Designing a minibinder against a NifU-like protein

The target is a NifU-like protein from Pelotomaculum.

Target sequence: MIIYAGGVYNIYELMTTTKGEYNIMEISIYNNEVLINHFMNPSNVGKIENADGIGTAGNPSCSDYVKIYIKVDGNQLKDIKYEVHGCPAAIATSSVFSELVKGKPIMEALDVNDRDVVKALNGLPEQKLHCSCMAVEAFDKAVIDWVMRILPGSKGEIESMVKSIQKDKLDG

Starting minibinder: SIKEELKELFEYYKKLAENGTELYKKAVKIFEKHYDELEKLAELAEENEDDEEKFEEYENKFLEKFTAPNFLVKRVENYEKRKQ

Backbone model:
């Protein structure tokens, strides 16, 4: 069962319909029960009504994106949900990321990086490593969105700062 | 105390900003815009230490208002470390 943008794939059909041929996805996830579990039973999928912050990574006009919704309580990440559209790796990385950060202080949650996501999945195929960054980036944008809502008199200044940082693309 | 820790942190940020990048100075200026409100919230929390409900209310407001501008300073700090 595969989820994208609120949809569901039947992974059993993917695994059982390739008679006499290896399925690259099946080979990649054959020995990775953590990845399979997050892909098949993703945590924290959905939207948050009246979210405190919302962030998107990827290109919504293309097939690959993650959209993250957060709720904040004091300095804590009270709740996190996401919508993901992309490959099984995008689903699994988003799911494990959401588990790594939920309930943490915001500043600790922001220290969770793409390498932590890959480690928590017990690895990721090399061609899918870029998927580990999408949730991290979307979350960073969700926190920035929250900051702009909390500090409305500084919104323009914050947007300018964020544009400078994102243009360099060195930030996690 | 919350108020004393806030003051020490802000003085530290101002000192670093004197010789910091323009981006860092901007982050600290945003922090500075909210300092008086943070100081008042810290005082309100400390004045109400005996009333658990009021203390938690003011502490949570302080934490929310502190975390947002502090995030901007730390975000820039981390960005600039990676540029080294």

All structures and binding outcomes here come from computer prediction, and none has been measured experimentally.

What happens with N60T and K81R, both in the binder's third helix? The variant ranks higher than the starting design. Threonine, like asparagine before it, only grazes the target's D73 and G74, and neither residue at 81 holds a lasting contact, so the interface offers no explanation. Both mutations are carried forward.

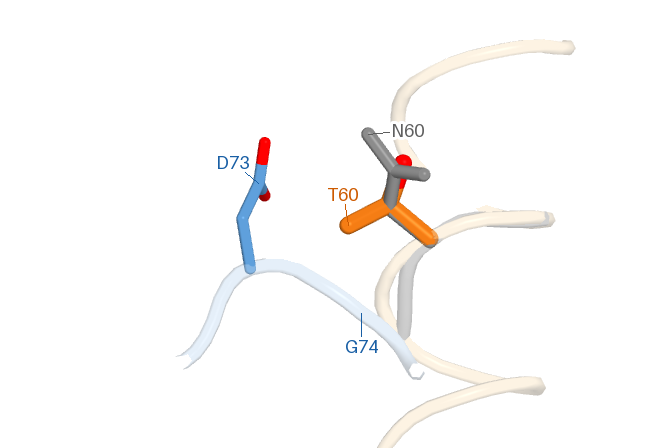
N60T beside the target's D73 and G74, with the old side chain gray, the new one orange and target residues blue. In every panel, a dashed line is a polar contact in that particular model; the description keeps to bonds found in a majority of the models.

How about T67Q and L72Y, along the same helix? The variant is a far poorer predicted binder, with no reliable placement on the target. T67 had rested against the target's N75 and W146, and L72 against the hydrophobic V147 and I158. The larger replacements may not fit, though either could be responsible.

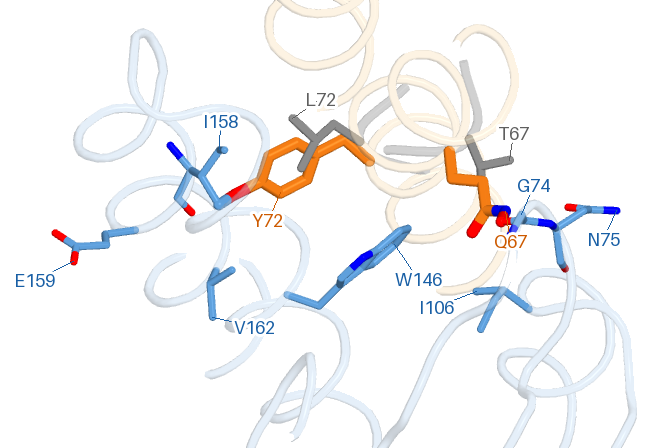
T67Q and L72Y, with target residues including N75, W146 and I158.

What does a single added hydroxyl do, in A68S? It underperforms badly in silico, again leaving the binding position uncertain. Alanine's methyl group sits among the target's W146, V147, I150 and L151. Serine is only a little larger, so the likely cost is burying a polar group in greasy surroundings.

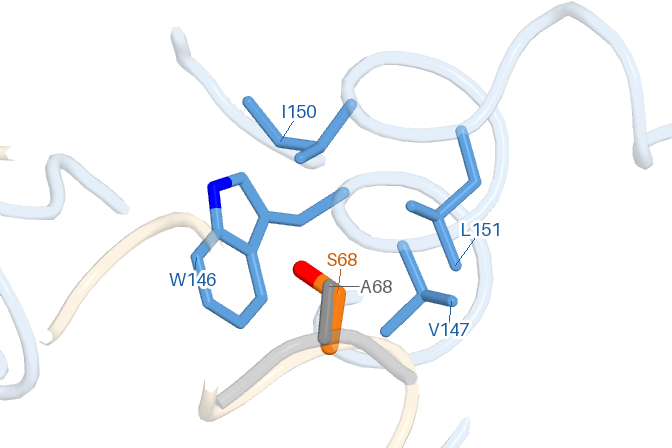
A68S among the target's W146, V147, I150 and L151.

What about L38A, in the binder's second helix? This variant comes out ahead in the prediction. Neither side chain engages the target, but the binder's K33 gains a hydrogen bond to the backbone of the target's G153, H34 gains one to S154, and T67 reaches M107. Trimming the leucine may let the helices settle differently. A38 joins the best design so far.

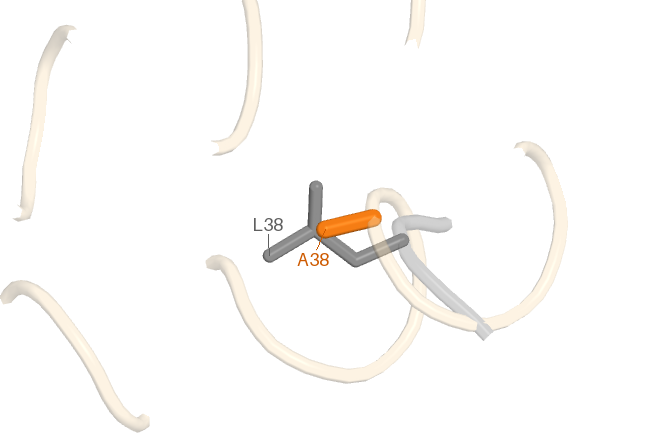
L38A, with no target residue near enough to show.

How does the third helix take P69V with N70L? The variant is expected to be a stronger binder, and both mutations are kept. Valine preserves proline's contact with the target's L151, while leucine reaches the target's M107, which asparagine did not hold. Nearby contacts shift: the binder's H34 gains P152, E64 gains W146 and T67 gains I106, while A68 loses W146 and F71 loses M107. The added hydrophobic contact could help, as could restoring the backbone hydrogen-bond donor that proline lacks, but the effects cannot be separated.

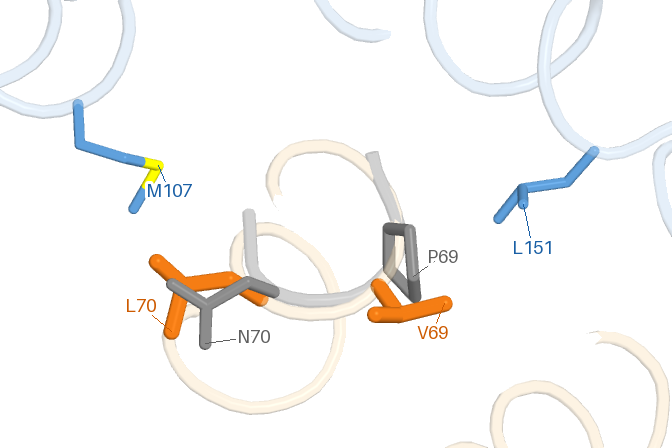
P69V and N70L with the target's L151 and M107.

What if positive residues are exchanged, in R75K and K83R? The ranking is essentially unchanged. Lysine at 75 keeps arginine's salt bridge to the target's D140 and its contact with I165, suggesting that either long, positive side chain serves. Position 83 merely gives up a faint touch on the target's D168. Neither mutation is adopted.

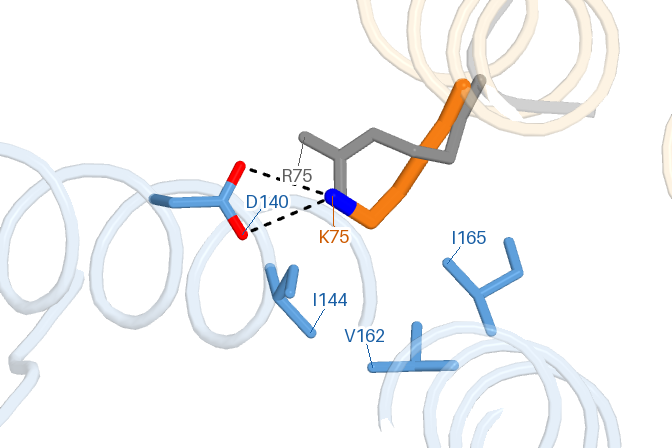
R75K with the target's D140, I144, V162 and I165.

Do the conservative mutations I2V and V73I matter? The variant ranks lower than the best design so far. Neither binder position holds the target before or after. Elsewhere, the binder's L23 gains the target's I165, but H34 loses P152 and L70 loses M107. Any effect seems indirect, and both mutations are dropped.

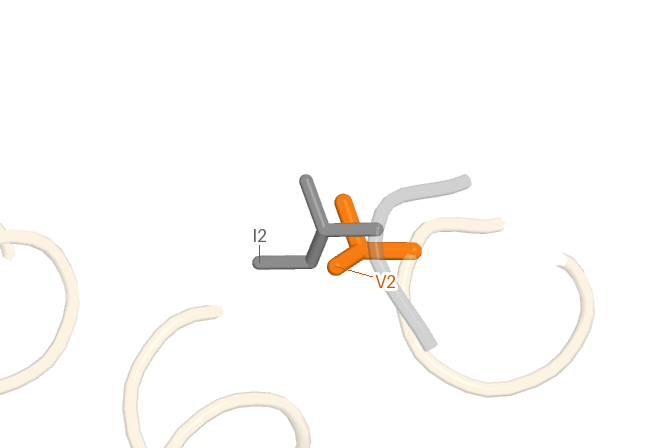
I2V, with no target residue within drawing range.

What comes of T60S? The prediction is about level. Where threonine only brushed the target, serine hydrogen bonds to D73 and the backbone of G74. Such bonds at an interface's edge may simply replace bonds to water, for little net gain. T60 stays.

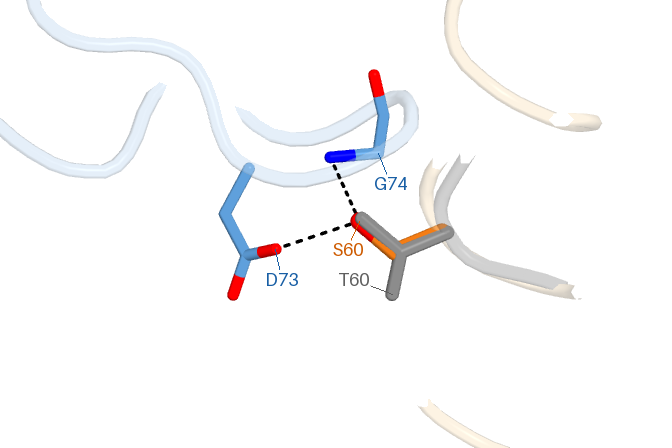
T60S next to the target's D73 and G74.

How do two rings fare, with I30H and V69Y? The variant comes out far behind in the prediction. I30 lay against the target's E157; histidine also touches M161 and hydrogen bonds to S154. Tyrosine keeps valine's contact with the target's L151, but the binder's L72 loses V147. Either ring might be nudging the helix away from its hydrophobic seat, and both are discarded.

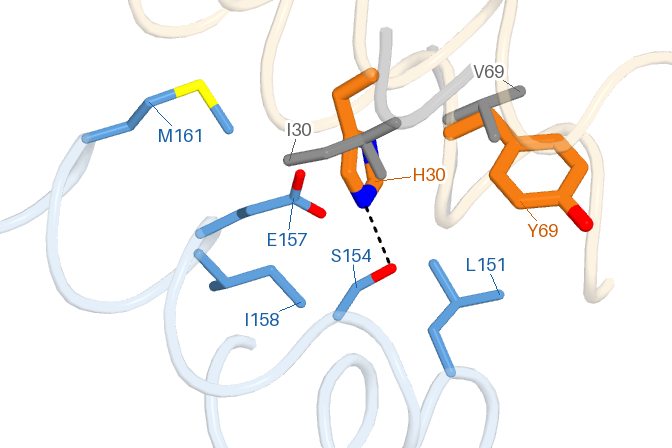
I30H and V69Y with the target's L151, S154, E157, I158 and M161.

What follows from H34V and R75H? The variant is expected to be a much weaker binder. Valine still meets the target's L151 but loses histidine's contact with P152 and hydrogen bond to S154. At 75, the shorter, mostly neutral histidine forms no salt bridge with the target's D140. The binder's E64, T67 and V69 also lose contacts. Either missing polar interaction could contribute.

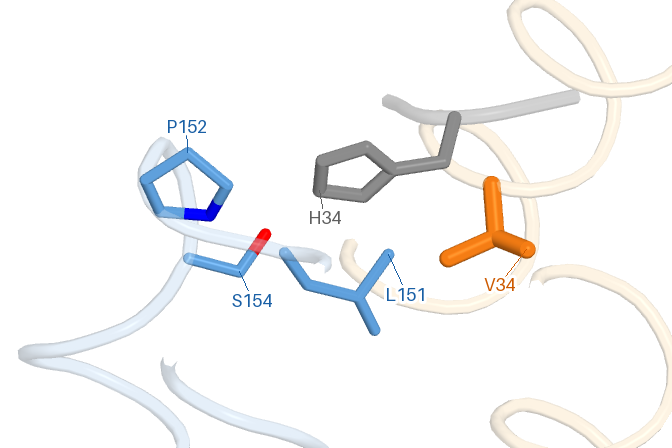
H34V with the target's L151, P152 and S154.

Can lysine stand in for tyrosine, in Y79K? The two designs rank about equally. Both side chains lie against the target's I165 and D168, and a salt bridge to D168 replaces tyrosine's hydrogen bond. The position seems to accept either way of pairing a nonpolar stretch with a polar tip. Y79 is retained.

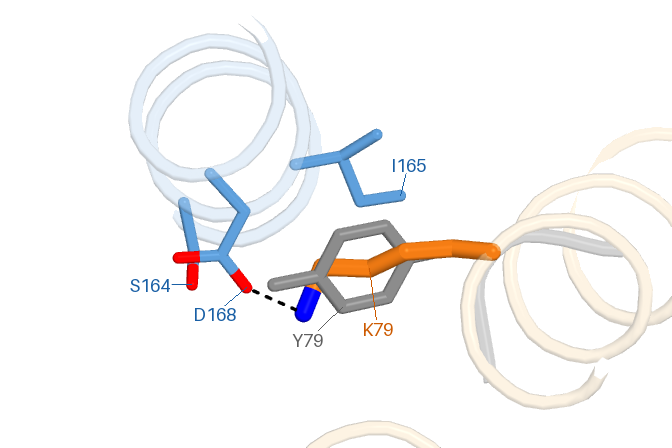
Y79K beside the target's S164, I165 and D168.

What about shortening the next residue, with E80D? This is a poorer predicted binder. Neither acid engages the target, yet the binder's T67 and L70 both lose the target's M107. Aspartate is less favorable in helices than glutamate, which might unsettle the third helix. E80 remains.

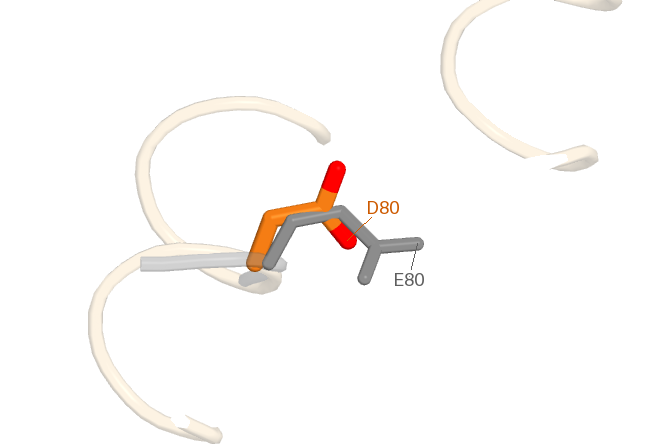
E80D, with no target residue close enough to appear.

How does the design respond to A27F and L72R? It ranks far lower, and no dependable bound arrangement emerges. A27 had only skimmed the target's M161, while L72 nestled against V147 and I158. Arginine would bring charge into that hydrophobic patch, and phenylalanine may crowd the interface. Both failed replacements of L72 had a companion mutation, so its importance remains an inference.

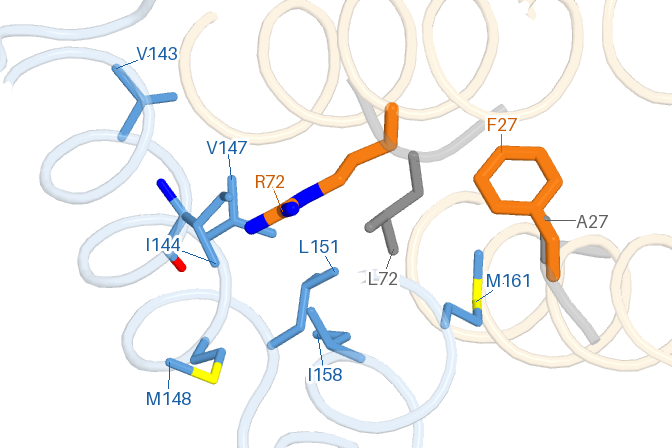
L72R and A27F laid onto the earlier design's pose, with target residues including V147, I158 and M161.

What if A68S is tried in the present background, together with F10L? The variant underperforms by a wide margin in silico. Position 10, in the binder's first helix, stays off the target. Serine keeps alanine's contacts with the target's V147, I150 and L151, but touching the same residues does not mean suiting them. The earlier result for A68S alone points to the hydroxyl, though F10L may contribute.

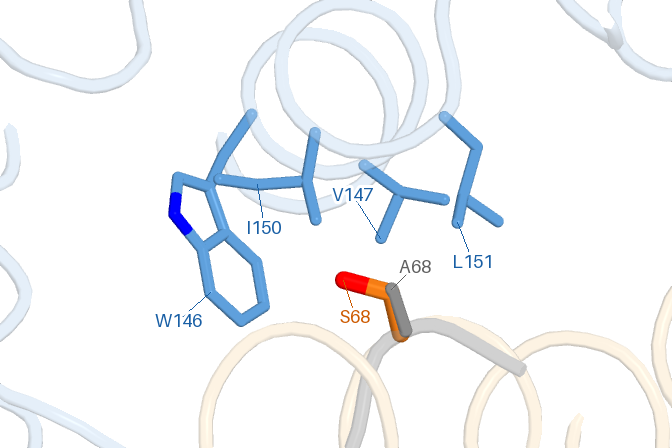
A68S with the target's W146, V147, I150 and L151.

Where do H34S and E64I leave the design? Far behind in the prediction. Serine scarcely reaches the target's L151 and loses histidine's interactions with P152 and S154. Isoleucine keeps glutamate's contacts with the target's G74 and I150 but loses W146, and the binder's T67 slips off M107. Both replacements of H34 shed the same interactions, which suggests that they matter, although neither was tested alone.

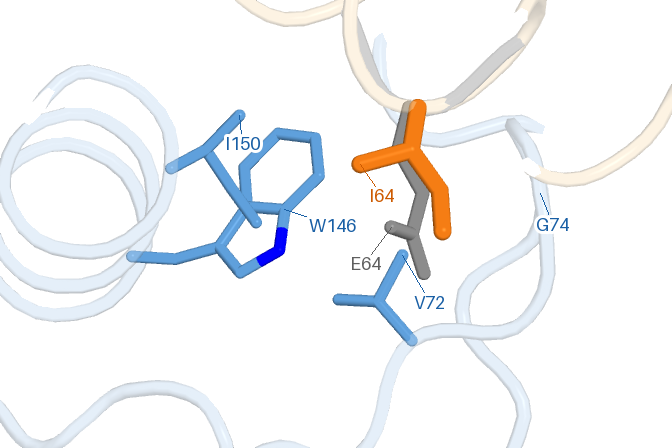
E64I with the target's V72, G74, W146 and I150.

And what does I30Y do by itself? It ranks much lower. Tyrosine trades isoleucine's contact with the target's E157 for L151, S154, I158 and M161. Some neighboring residues gain contacts too, but the binder's H34 loses P152, E64 loses W146, and K65 loses its hydrogen bond to the backbone of I150. The ring probably displaces better interactions than it makes, consistent with the variant containing I30H. I30 stays.

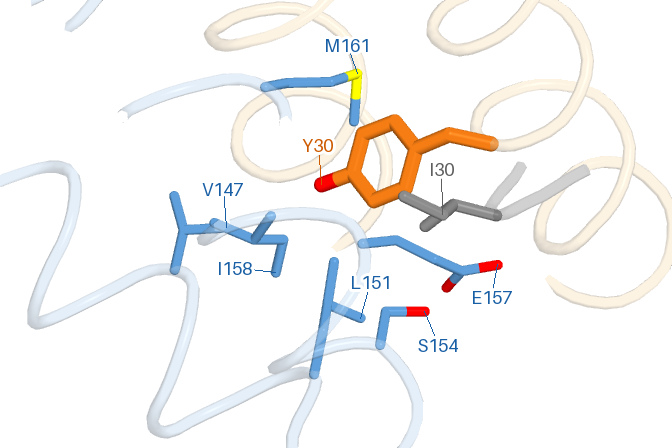
I30Y with target residues including L151, S154, E157, I158 and M161.

The best design overall carries L38A, N60T, P69V, N70L and K81R. It ranks far above the start and has a confidently predicted interface.

Final sequence: SIKEELKELFEYYKKLAENGTELYKKAVKIFEKHYDEAEKLAELAEENEDDEEKFEEYETKFLEKFTAVLFLVKRVENYERRKQ

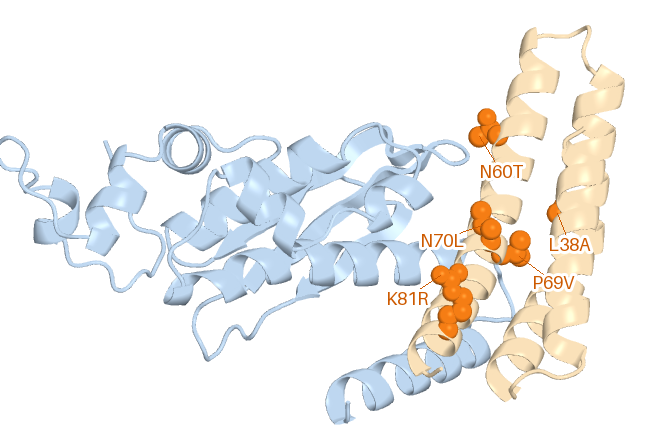
The final complex, with the target pale blue, the binder pale orange and the side chains changed from the start as orange spheres.

So what does this target want? The predictions favor a hydrophobic face on the binder's third helix. A small nonpolar alanine at 68 sits against the target's V147, I150 and L151, and leucine at 72 meets V147 and I158. F71, never varied, covers L110, V143, I144 and V147. Compact T67 lies by W146, while V69 and L70, favored as a pair, reach L151 and M107.

Around that core, the predictions favor histidine at binder position 34 to bond with the target's S154, arginine or lysine at 75 for D140, and tyrosine or lysine at 79 for D168. Isoleucine at 30, alanine at 38 and glutamate at 80 are preferred over the alternatives tried.

The predictions argue against a hydroxyl at 68 and a bulky ring at 30 and, less certainly, against large polar or charged residues at 72 or giving up H34 or the positive charge at 75. They favor keeping the hydrophobic face well seated over simply adding contacts.